Sequence edits to a minibinder against an ImmA/IrrE family metallo-endopeptidase

The target is an ImmA/IrrE family metallo-endopeptidase from Anaerotruncus, modelled with this sequence: MSPNIKMLTSKFQTRNPFELAKCLGIIVIHSPLTDVKGFCQCIKRTKFIYISDQLDENEQQFVCAHELGHLLLHGGVNRYFMSSCTRLIPGRYEREADQFAVDLLWSDEELREYQDWTIPQIAVKLGISERLAEYRMLSVIPKFRGYDN

The starting design is a helical minibinder of 87 residues: DLFMSKKRAEEILEYMEEGVNDEELQKDDKELTRLVYLLMALYEIVSENGEEEFAPAIRRYARRVKRILREKGMYELLEILEERIFR

The two are predicted to dock like this:
């Protein structure tokens, strides 16, 4: 997980998911989607991300990062038919894509200035769920919840 | 800023023609919906790239998809497809 983000941000010098998609040759389409905020697909090794054009700019950015996570973590050749194969744990793939998105969108350095904030406050600030905020801050908050040292 | 090489567009059109049949599209609304959005994206891309030689093939395939959408009662998506490709 983190090796992909570390490699991508180091190589392309950006955390912007739209710029990363462009660098990776992924075609991003803004469209009036009817039922979903976004989706992705891979056709003959060409990768697409579709994002609802009815979302505000911040939400479009999160959706792009989330779908990029699916393509990089879940959308390899051996995953073309994942919907039928993952019936038992469908939430795991969505959770991993959400975690990829918040790991990509903000660096530890950026978030260090919120280390004294409560999780609800961080969630509001970032526009994400409290569970995602709690996950994201684990790598930022130094060992204060550790009982050793 | 949408770019796709002529060879890549040909590969995707070939995939659509040989890899997906009407029977499969009748059974799976999600895959049909994704195919409609792929068709509209391809049409936009080839138009922006000046590769209008592919437009007839895209429209031909889109006509098959329109018939299926009508049979399934998916009129909102049908209307979007008609607006984007046939106008």
């Amino acid at each position: 997980m983190s090796p992909n983000i570390k490699m991508l941000t180091s190589k392309f010098q950006t955390r912007n998911p739209f710029e990363l998609a462009k660098c990776l040759g992924i075609i991003v389409i803004h469209s009036p989607l009817t039922d979903v905020k976004g989706f992705c697909q891979c056709i003959k090794r060409t990768k697409f991300i579709y994002i609802s054009d009815q979302l505000d700019e911040n939400e479009q950015q999160f959706v792009c990062a989330h779908e990029l996570g699916h393509l990089l973590l879940h959308g390899g050749v051996n995953r073309y038919f994942m919907s039928s194969c993952t019936r038992l744990i469908p939430g795991r793939y969505e959770r991993e894509a959400d975690q990829f998105a918040v790991d990509l969108l903000w660096s530890d350095e950026e978030l260090r200035e919120y280390q004294d904030w409560t999780i609800p406050q961080i969630a509001v600030k970032l526009g994400i769920s409290e569970r995602l905020a709690e996950y994201r801050m684990l790598s930022v908050i130094p060992k204060f919840r550790g009982y050793d040292n | 800023d949408l770019f796709m090489s002529k060879k890549r567009a040909e590969e995707i059109l070939e995939y659509m023609e040989e890899g997906v049949n009407d029977e499969e599209l009748q059974k799976d609304d999600k895959e049909l919906t994704r195919l409609v959005y792929l068709l509209m994206a391809l049409y936009e891309i080839v138009s922006e790239n000046g590769e209008e030689e592919f437009a007839p093939a895209i429209r031909r395939y889109a006509r098959r998809v329109k018939r299926i959408l009508r049979e399934k009662g998916m009129y909102e998506l049908l209307e979007i497809l008609e607006e984007r490709i046939f106008r």

The site centres on target strands bearing Ile27, Ile29, Phe39, Ile43, Phe48 and Tyr50, beside a loop containing Pro32, Leu33 and Thr34. The binder meets this largely hydrophobic surface with its N-terminal loop and helices 1, 3 and 5. Each variant is built from and compared with the reference, meaning the best design so far. All structures, and all gains, losses and ties, are computed rather than measured.

The predicted result of Glu76Asp/Ile80Trp is, in a word, worse. Both original helix 5 residues only graze target Thr34. Asp76 has no steady contact, while the bulky Trp80 rests on target Pro32. Elsewhere, binder Tyr37 loses its contact with target Ser31 and its hydrogen bond to the Pro32 backbone, and binder Arg8 loses its bond to target Thr46. These losses may outweigh the new packing.

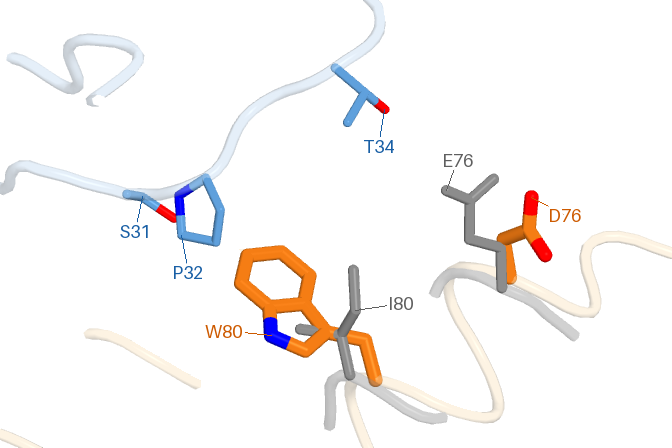
Ile80Trp and Glu76Asp near target Ser31, Pro32 and Thr34, with old side chains gray, new ones orange and target residues blue. Each close-up shows one of several predicted models, with close polar atoms joined by dashes; some don't hold up in repeat predictions, and the text doesn't count them.

Phe3Asn/Met4Glu/Leu38Gln/Ile45Leu greatly reduces predicted binding relative to the reference. In the binder's N-terminal loop, Phe3 originally brushes target Ile27 and Met4 lies against target Phe48. On helix 3, Leu38 covers target Ile43 and Phe48, and Ile45 meets target Ile27. The variant cannot be placed reliably, plausibly because polar side chains now face a hydrophobic patch.

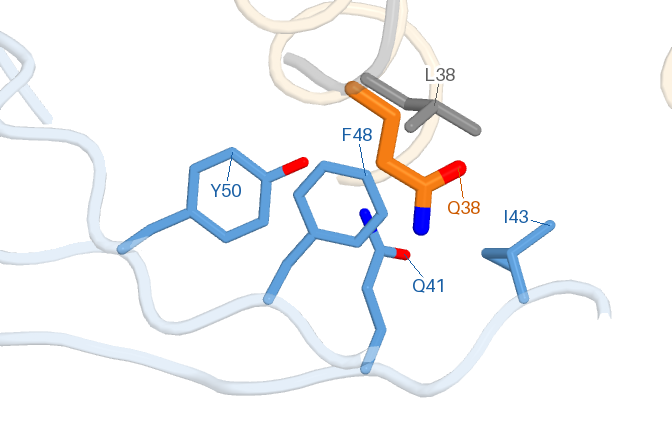
Leu38Gln, overlaid on the reference pose, with target Gln41, Ile43, Phe48 and Tyr50.

The modelled grip of Glu11Leu/Tyr15Glu/Arg34Leu/Tyr37Met is far looser than that of the reference. Before the edits, Glu11 on helix 1 skims target Lys44, and Tyr15 lies against target Ile43 and Lys44. On helix 3, Arg34 meets target Phe39, and Tyr37 nestles among target Ser31, Leu33, Phe39 and Tyr50. No dependable binding mode emerges. Loss of the aromatic rings is a possible cause, although no edit is isolated.

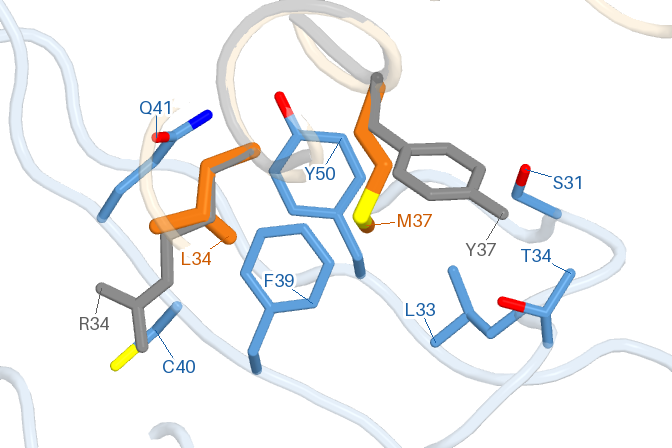
Tyr37Met and Arg34Leu, overlaid on the reference pose, with target Ser31, Leu33, Phe39 and Tyr50.

In silico, the affinity of Arg8Glu/Tyr37Glu declines sharply. The edits replace the helix 1 residue that hydrogen bonds to target Thr46 and the helix 3 ring that sits against target Leu33, Phe39 and Tyr50. The resulting complex is uncertain, but a carboxylate would probably be costly to bury where that ring lies.

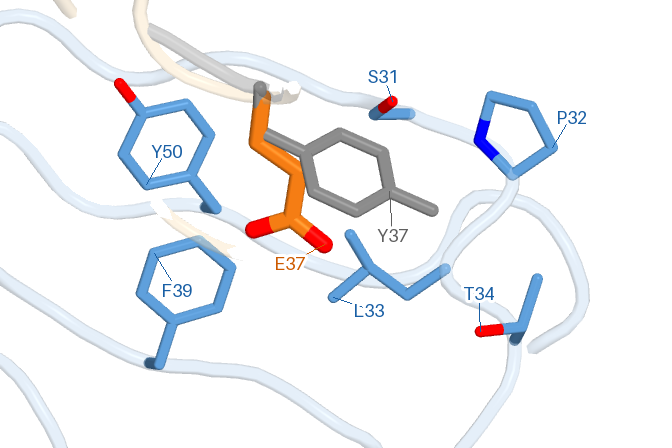
Tyr37Glu, overlaid on the reference pose, with target Pro32, Leu33, Phe39 and Tyr50.

Arg8Gln has a favorable effect on predicted binding. Glutamine keeps the hydrogen bond from helix 1 to target Thr46, so the contacts alone do not explain the gain. Removing a positive charge near target Lys44 and Arg45 may help; the earlier glutamate cannot test this, because binder Tyr37 changes with it. This variant becomes the reference.

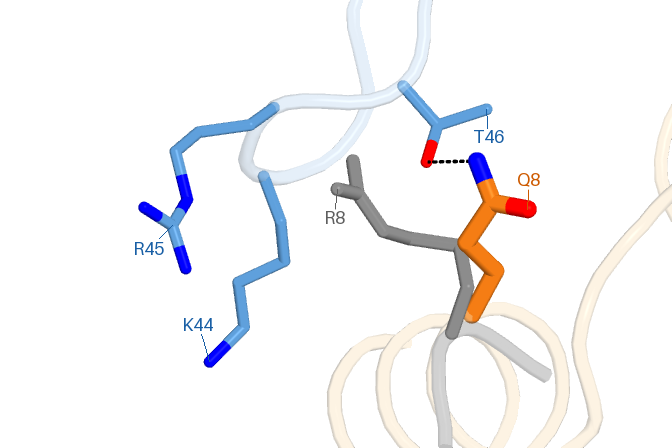
Arg8Gln beside target Lys44, Arg45 and Thr46.

The prediction for Leu2Pro/Tyr37Phe is best summed up as much worse. In the reference, binder Leu2 touches target Ile29, and binder Tyr37 hydrogen bonds to the backbone of target Pro32. Phenylalanine retains the ring without its hydroxyl, and proline constrains the N-terminal loop. Either change could explain why the variant finds no convincing position.

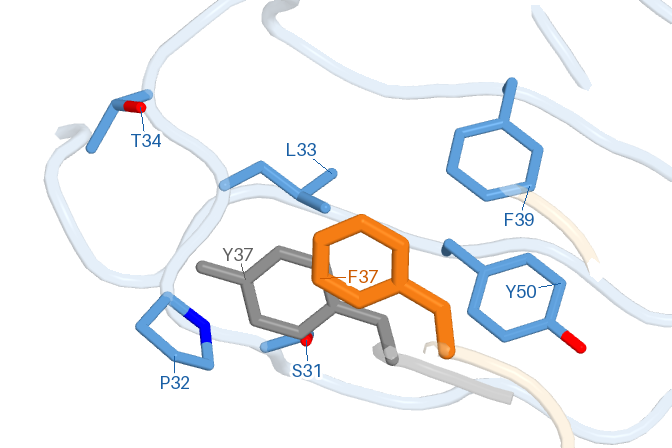
Tyr37Phe among target Ser31, Pro32, Leu33, Thr34, Phe39 and Tyr50.

Relative to the reference, Arg84Gln strongly reduces computed binding. Arg84 on helix 5 makes only glancing contact with target Ser31 and Pro32, and Gln84 makes no lasting contact. So small a difference does not account for the size of the loss, though the reach or charge of arginine may matter here.

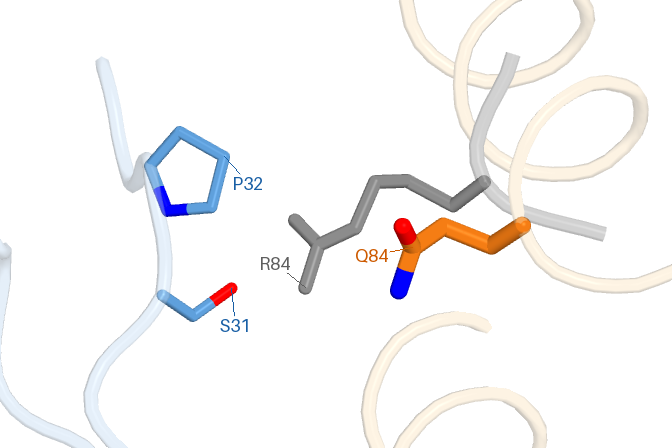
Arg84Gln near target Ser31 and Pro32.

Ile12His/Tyr15Phe/Tyr37Gln/Leu38Phe is expected to hold the target much more loosely. In the reference, binder Ile12, Tyr15 and Leu38 converge on target Ile43, with Ile12 and Leu38 also meeting target Phe48. The variant's placement is unresolved. A polar histidine and a larger phenylalanine could disrupt this cluster, while Gln37 gives up the aromatic contact with target Phe39 and Tyr50.

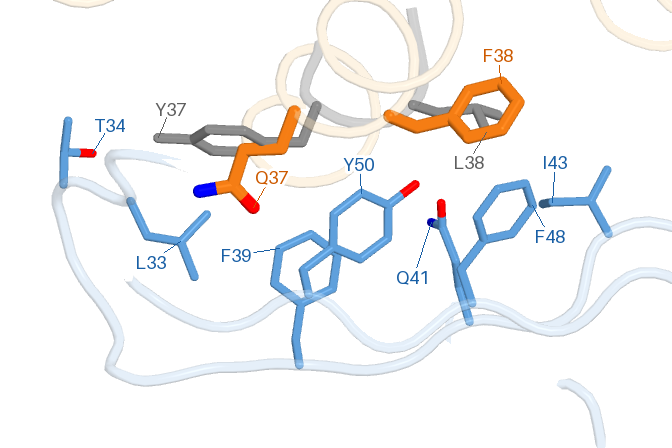
Leu38Phe and Tyr37Gln, overlaid on the reference pose, with target Leu33, Phe39, Ile43, Phe48 and Tyr50.

The computed affinity of Glu24Ala/Asp28Asn/Glu31Arg/Glu76Lys improves over the reference. Binder positions 24, in helix 2, and 28, in the following loop, stay off the interface. Position 31 on helix 3 loses its contact with target Tyr80, while Lys76 touches target Thr34 as the glutamate does. Further along helix 5, Ile80 and Arg84 now settle against target Pro32, and Arg84 forms a salt bridge with target Asp53. The more positive binder may favor this arrangement, but no single edit can be credited. All four are carried forward.

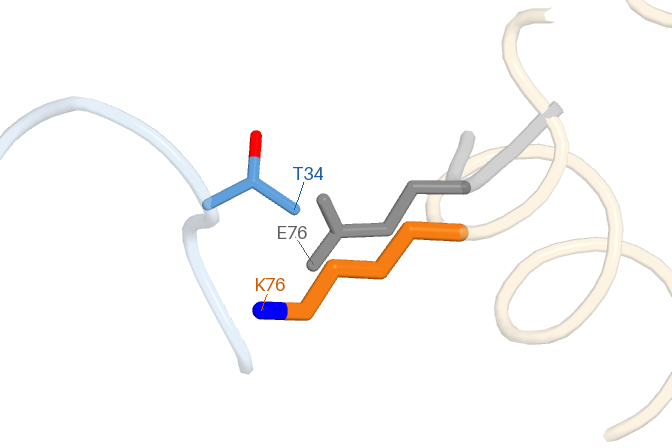
Glu76Lys beside target Thr34.

The estimated effect of Glu11Arg/Ile12Glu/Arg34Leu/Leu38His on binding is highly unfavorable. In the reference, binder Glu11 lies along target Lys44, binder Arg34 meets target Phe39, and binder Ile12 and Leu38 cover target Ile43 and Phe48. No trustworthy complex results. Polar groups in the hydrophobic cluster and an arginine beside a lysine are both plausible liabilities.

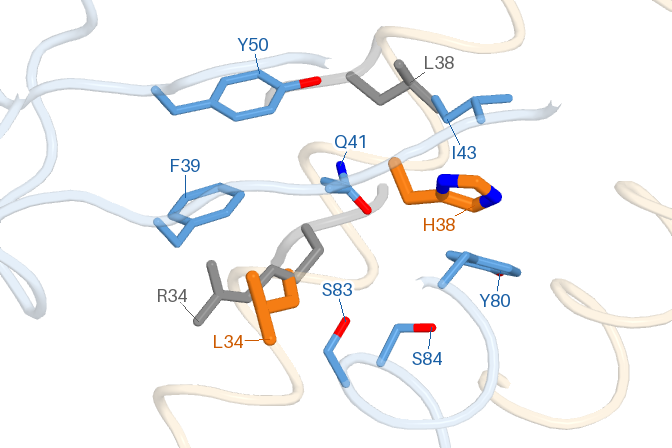
Leu38His and Arg34Leu with target Phe39, Gln41, Ile43, Tyr50 and Tyr80.

In brief, Met4Glu/Tyr15Met is predicted to be far worse. Binder Met4 spans target Ile27 and Phe48 in the reference, and binder Tyr15 rests on target Ile43. The variant has no well-defined position. Both variants containing Glu4 fare badly, which is consistent with charge being unwelcome there, but losing the Tyr15 ring could also be responsible.

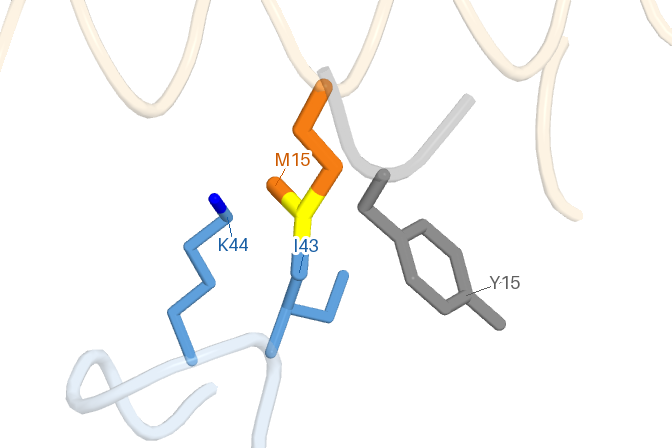
Tyr15Met beside target Ile43 and Lys44.

Met4Phe/Lys7Ala/Ile12His/Tyr37Ser lowers modelled binding by a wide margin. Lys7 on helix 1 has no regular target partner, whereas binder Met4 and Ile12 both meet target Phe48, and binder Tyr37 bonds to the backbone of target Pro32 and Thr34. Serine is probably too short to replace that tyrosine, although the complex is too uncertain to show which contacts survive.

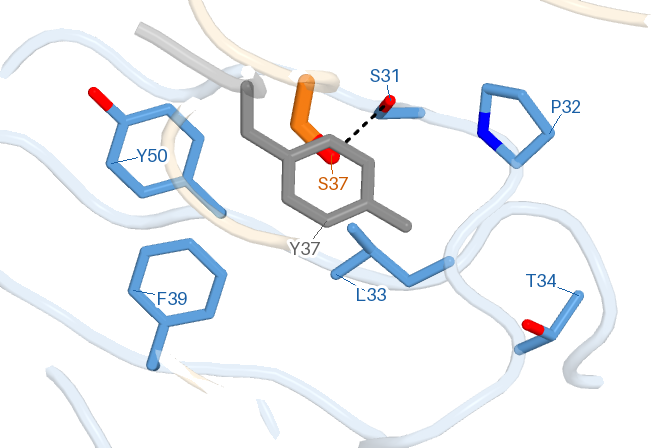
Tyr37Ser among target Ser31, Pro32, Leu33, Thr34, Phe39 and Tyr50.

The predicted grip of Met16Ile/Lys30Ile is tighter than before. Neither position 16 on helix 1 nor position 30 on helix 3 steadily touches the target in either design, and binder Ile12 loses its contact with target Thr46. The contacts leave the gain unexplained; altered packing within the binder is one possibility. Both edits enter the reference.

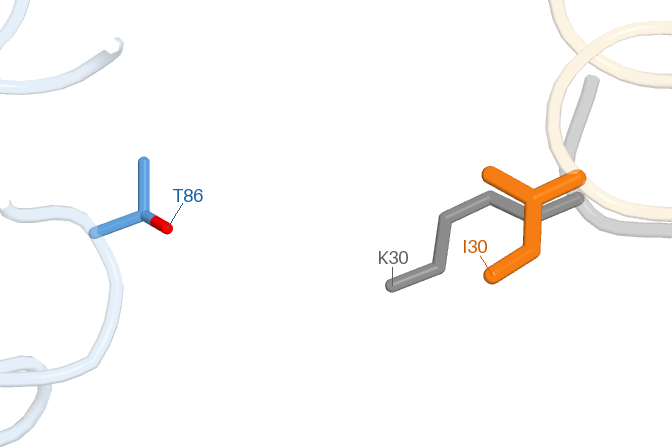
Lys30Ile with target Thr86.

In silico, the affinity of Glu11Asp is about on par with the reference. The shorter side chain on helix 1 still lies against target Lys44 and keeps its negative charge, which suggests that either acid serves here. The reference retains Glu11.

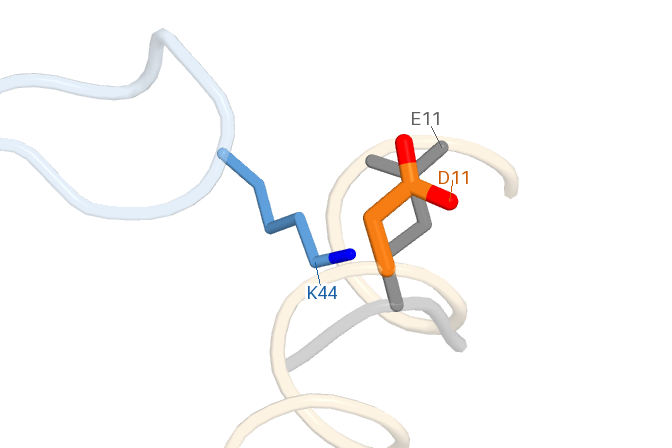
Glu11Asp beside target Lys44.

Gln8Lys/Ile12Glu/Tyr37Phe/Ile45Met has a very unfavorable effect on computed binding. It restores a positive charge at the position bonded to target Thr46 and puts an acid where isoleucine covers target Ile43 and Phe48. It also removes the hydroxyl of binder Tyr37 and reshapes the side chain facing target Ile27. The variant lacks a credible docked structure, and these possible costs cannot be separated.

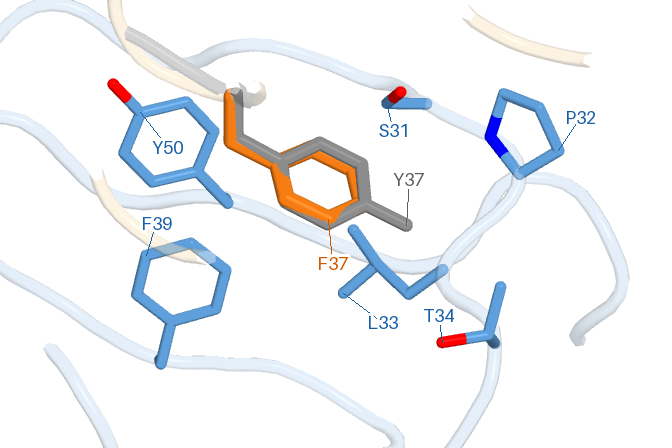
Tyr37Phe, overlaid on the reference pose, with target Pro32, Leu33, Thr34, Phe39 and Tyr50.

The prediction for Arg60Lys is, in a word, neutral. This exchange on helix 4 preserves the positive charge, and neither side chain engages the target, which probably explains the tolerance. The edit is not retained.

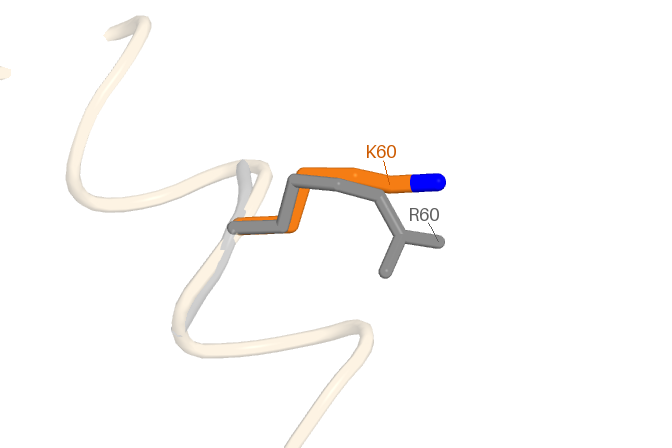
Arg60Lys, with the reference binder overlaid on the new pose and no target residue close enough to draw.

Ile58Val/Glu79Arg does essentially nothing to predicted binding. Position 58 on helix 4 and position 79 on helix 5 have no persistent target contact before or after. Added positive charge therefore does not appear to help everywhere, and the reference is unchanged.

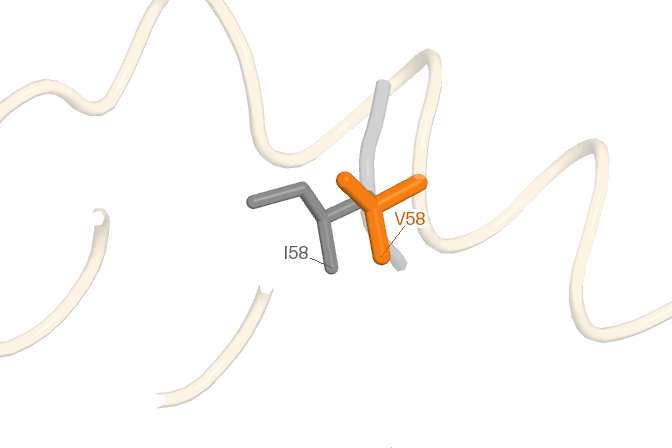
Ile58Val, with no target residue near enough to be shown.

The modelled hold of Glu11Asp/Tyr37Leu is looser than that of the reference. Binder Leu37 still touches target Leu33 and Phe39, but lacks the tyrosine's contacts with Ser31 and Tyr50 and its bonds to the Pro32 and Thr34 backbone. Binder Leu2, Met4 and Ala41 also lose contact with target Ile29, Ile27 and Tyr50, respectively. Target Lys44 stays against binder Asp11 and gains a salt bridge with binder Glu14. Because Glu11Asp alone is neutral, Tyr37Leu most likely causes the decline.

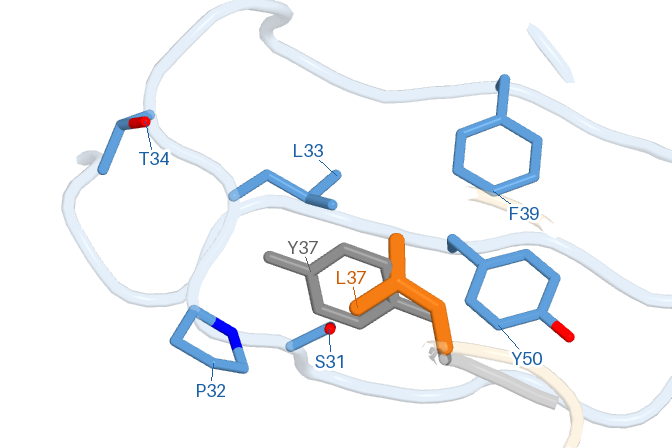
Tyr37Leu among target Ser31, Pro32, Leu33, Thr34, Phe39 and Tyr50.

The best design carries Arg8Gln/Met16Ile/Glu24Ala/Asp28Asn/Lys30Ile/Glu31Arg/Glu76Lys and is predicted to bind far better than the start, with a confidently modelled interface: DLFMSKKQAEEILEYIEEGVNDEALQKNDIRLTRLVYLLMALYEIVSENGEEEFAPAIRRYARRVKRILREKGMYKLLEILEERIFR

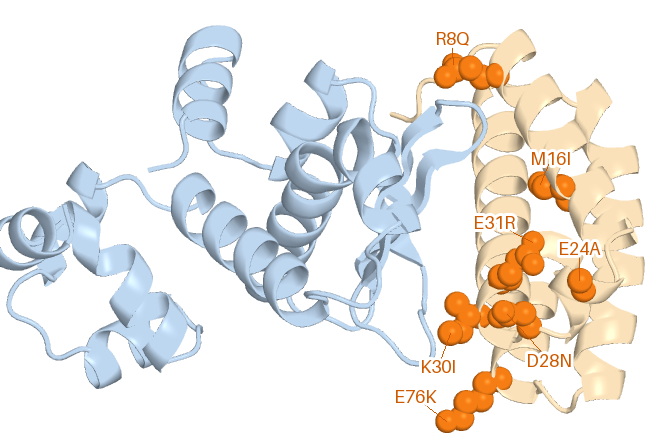
The final complex, with the target pale blue, the binder pale orange and side chains that differ from the start as orange spheres.

The predictions favor a binder that covers the target's strands with nonpolar side chains. Binder Ile12, Tyr15 and Leu38 surround target Ile43, while binder Leu2, Met4, Ala41 and Ile45 extend the cover across target Ile27, Ile29, Phe48 and Tyr50. At binder position 37 they favor tyrosine, which combines aromatic packing against target Leu33, Phe39 and Tyr50 with hydrogen bonds to the adjacent loop backbone. Binder Arg34 and Ile80 add contacts with target Phe39 and Pro32, respectively.

At the rim, the predictions favor glutamine over arginine at binder position 8, facing target Thr46, and arginine at position 84, within reach of target Asp53. Either acid suits position 11, beside target Lys44. They disfavor replacing Tyr37 or exchanging Arg84 for glutamine. Polar or charged residues at positions 4, 12 and 38 also look best avoided, although that evidence comes only from combined edits. Every predicted gain leaves the central hydrophobic residues in place and comes from edits at the rim or away from the interface.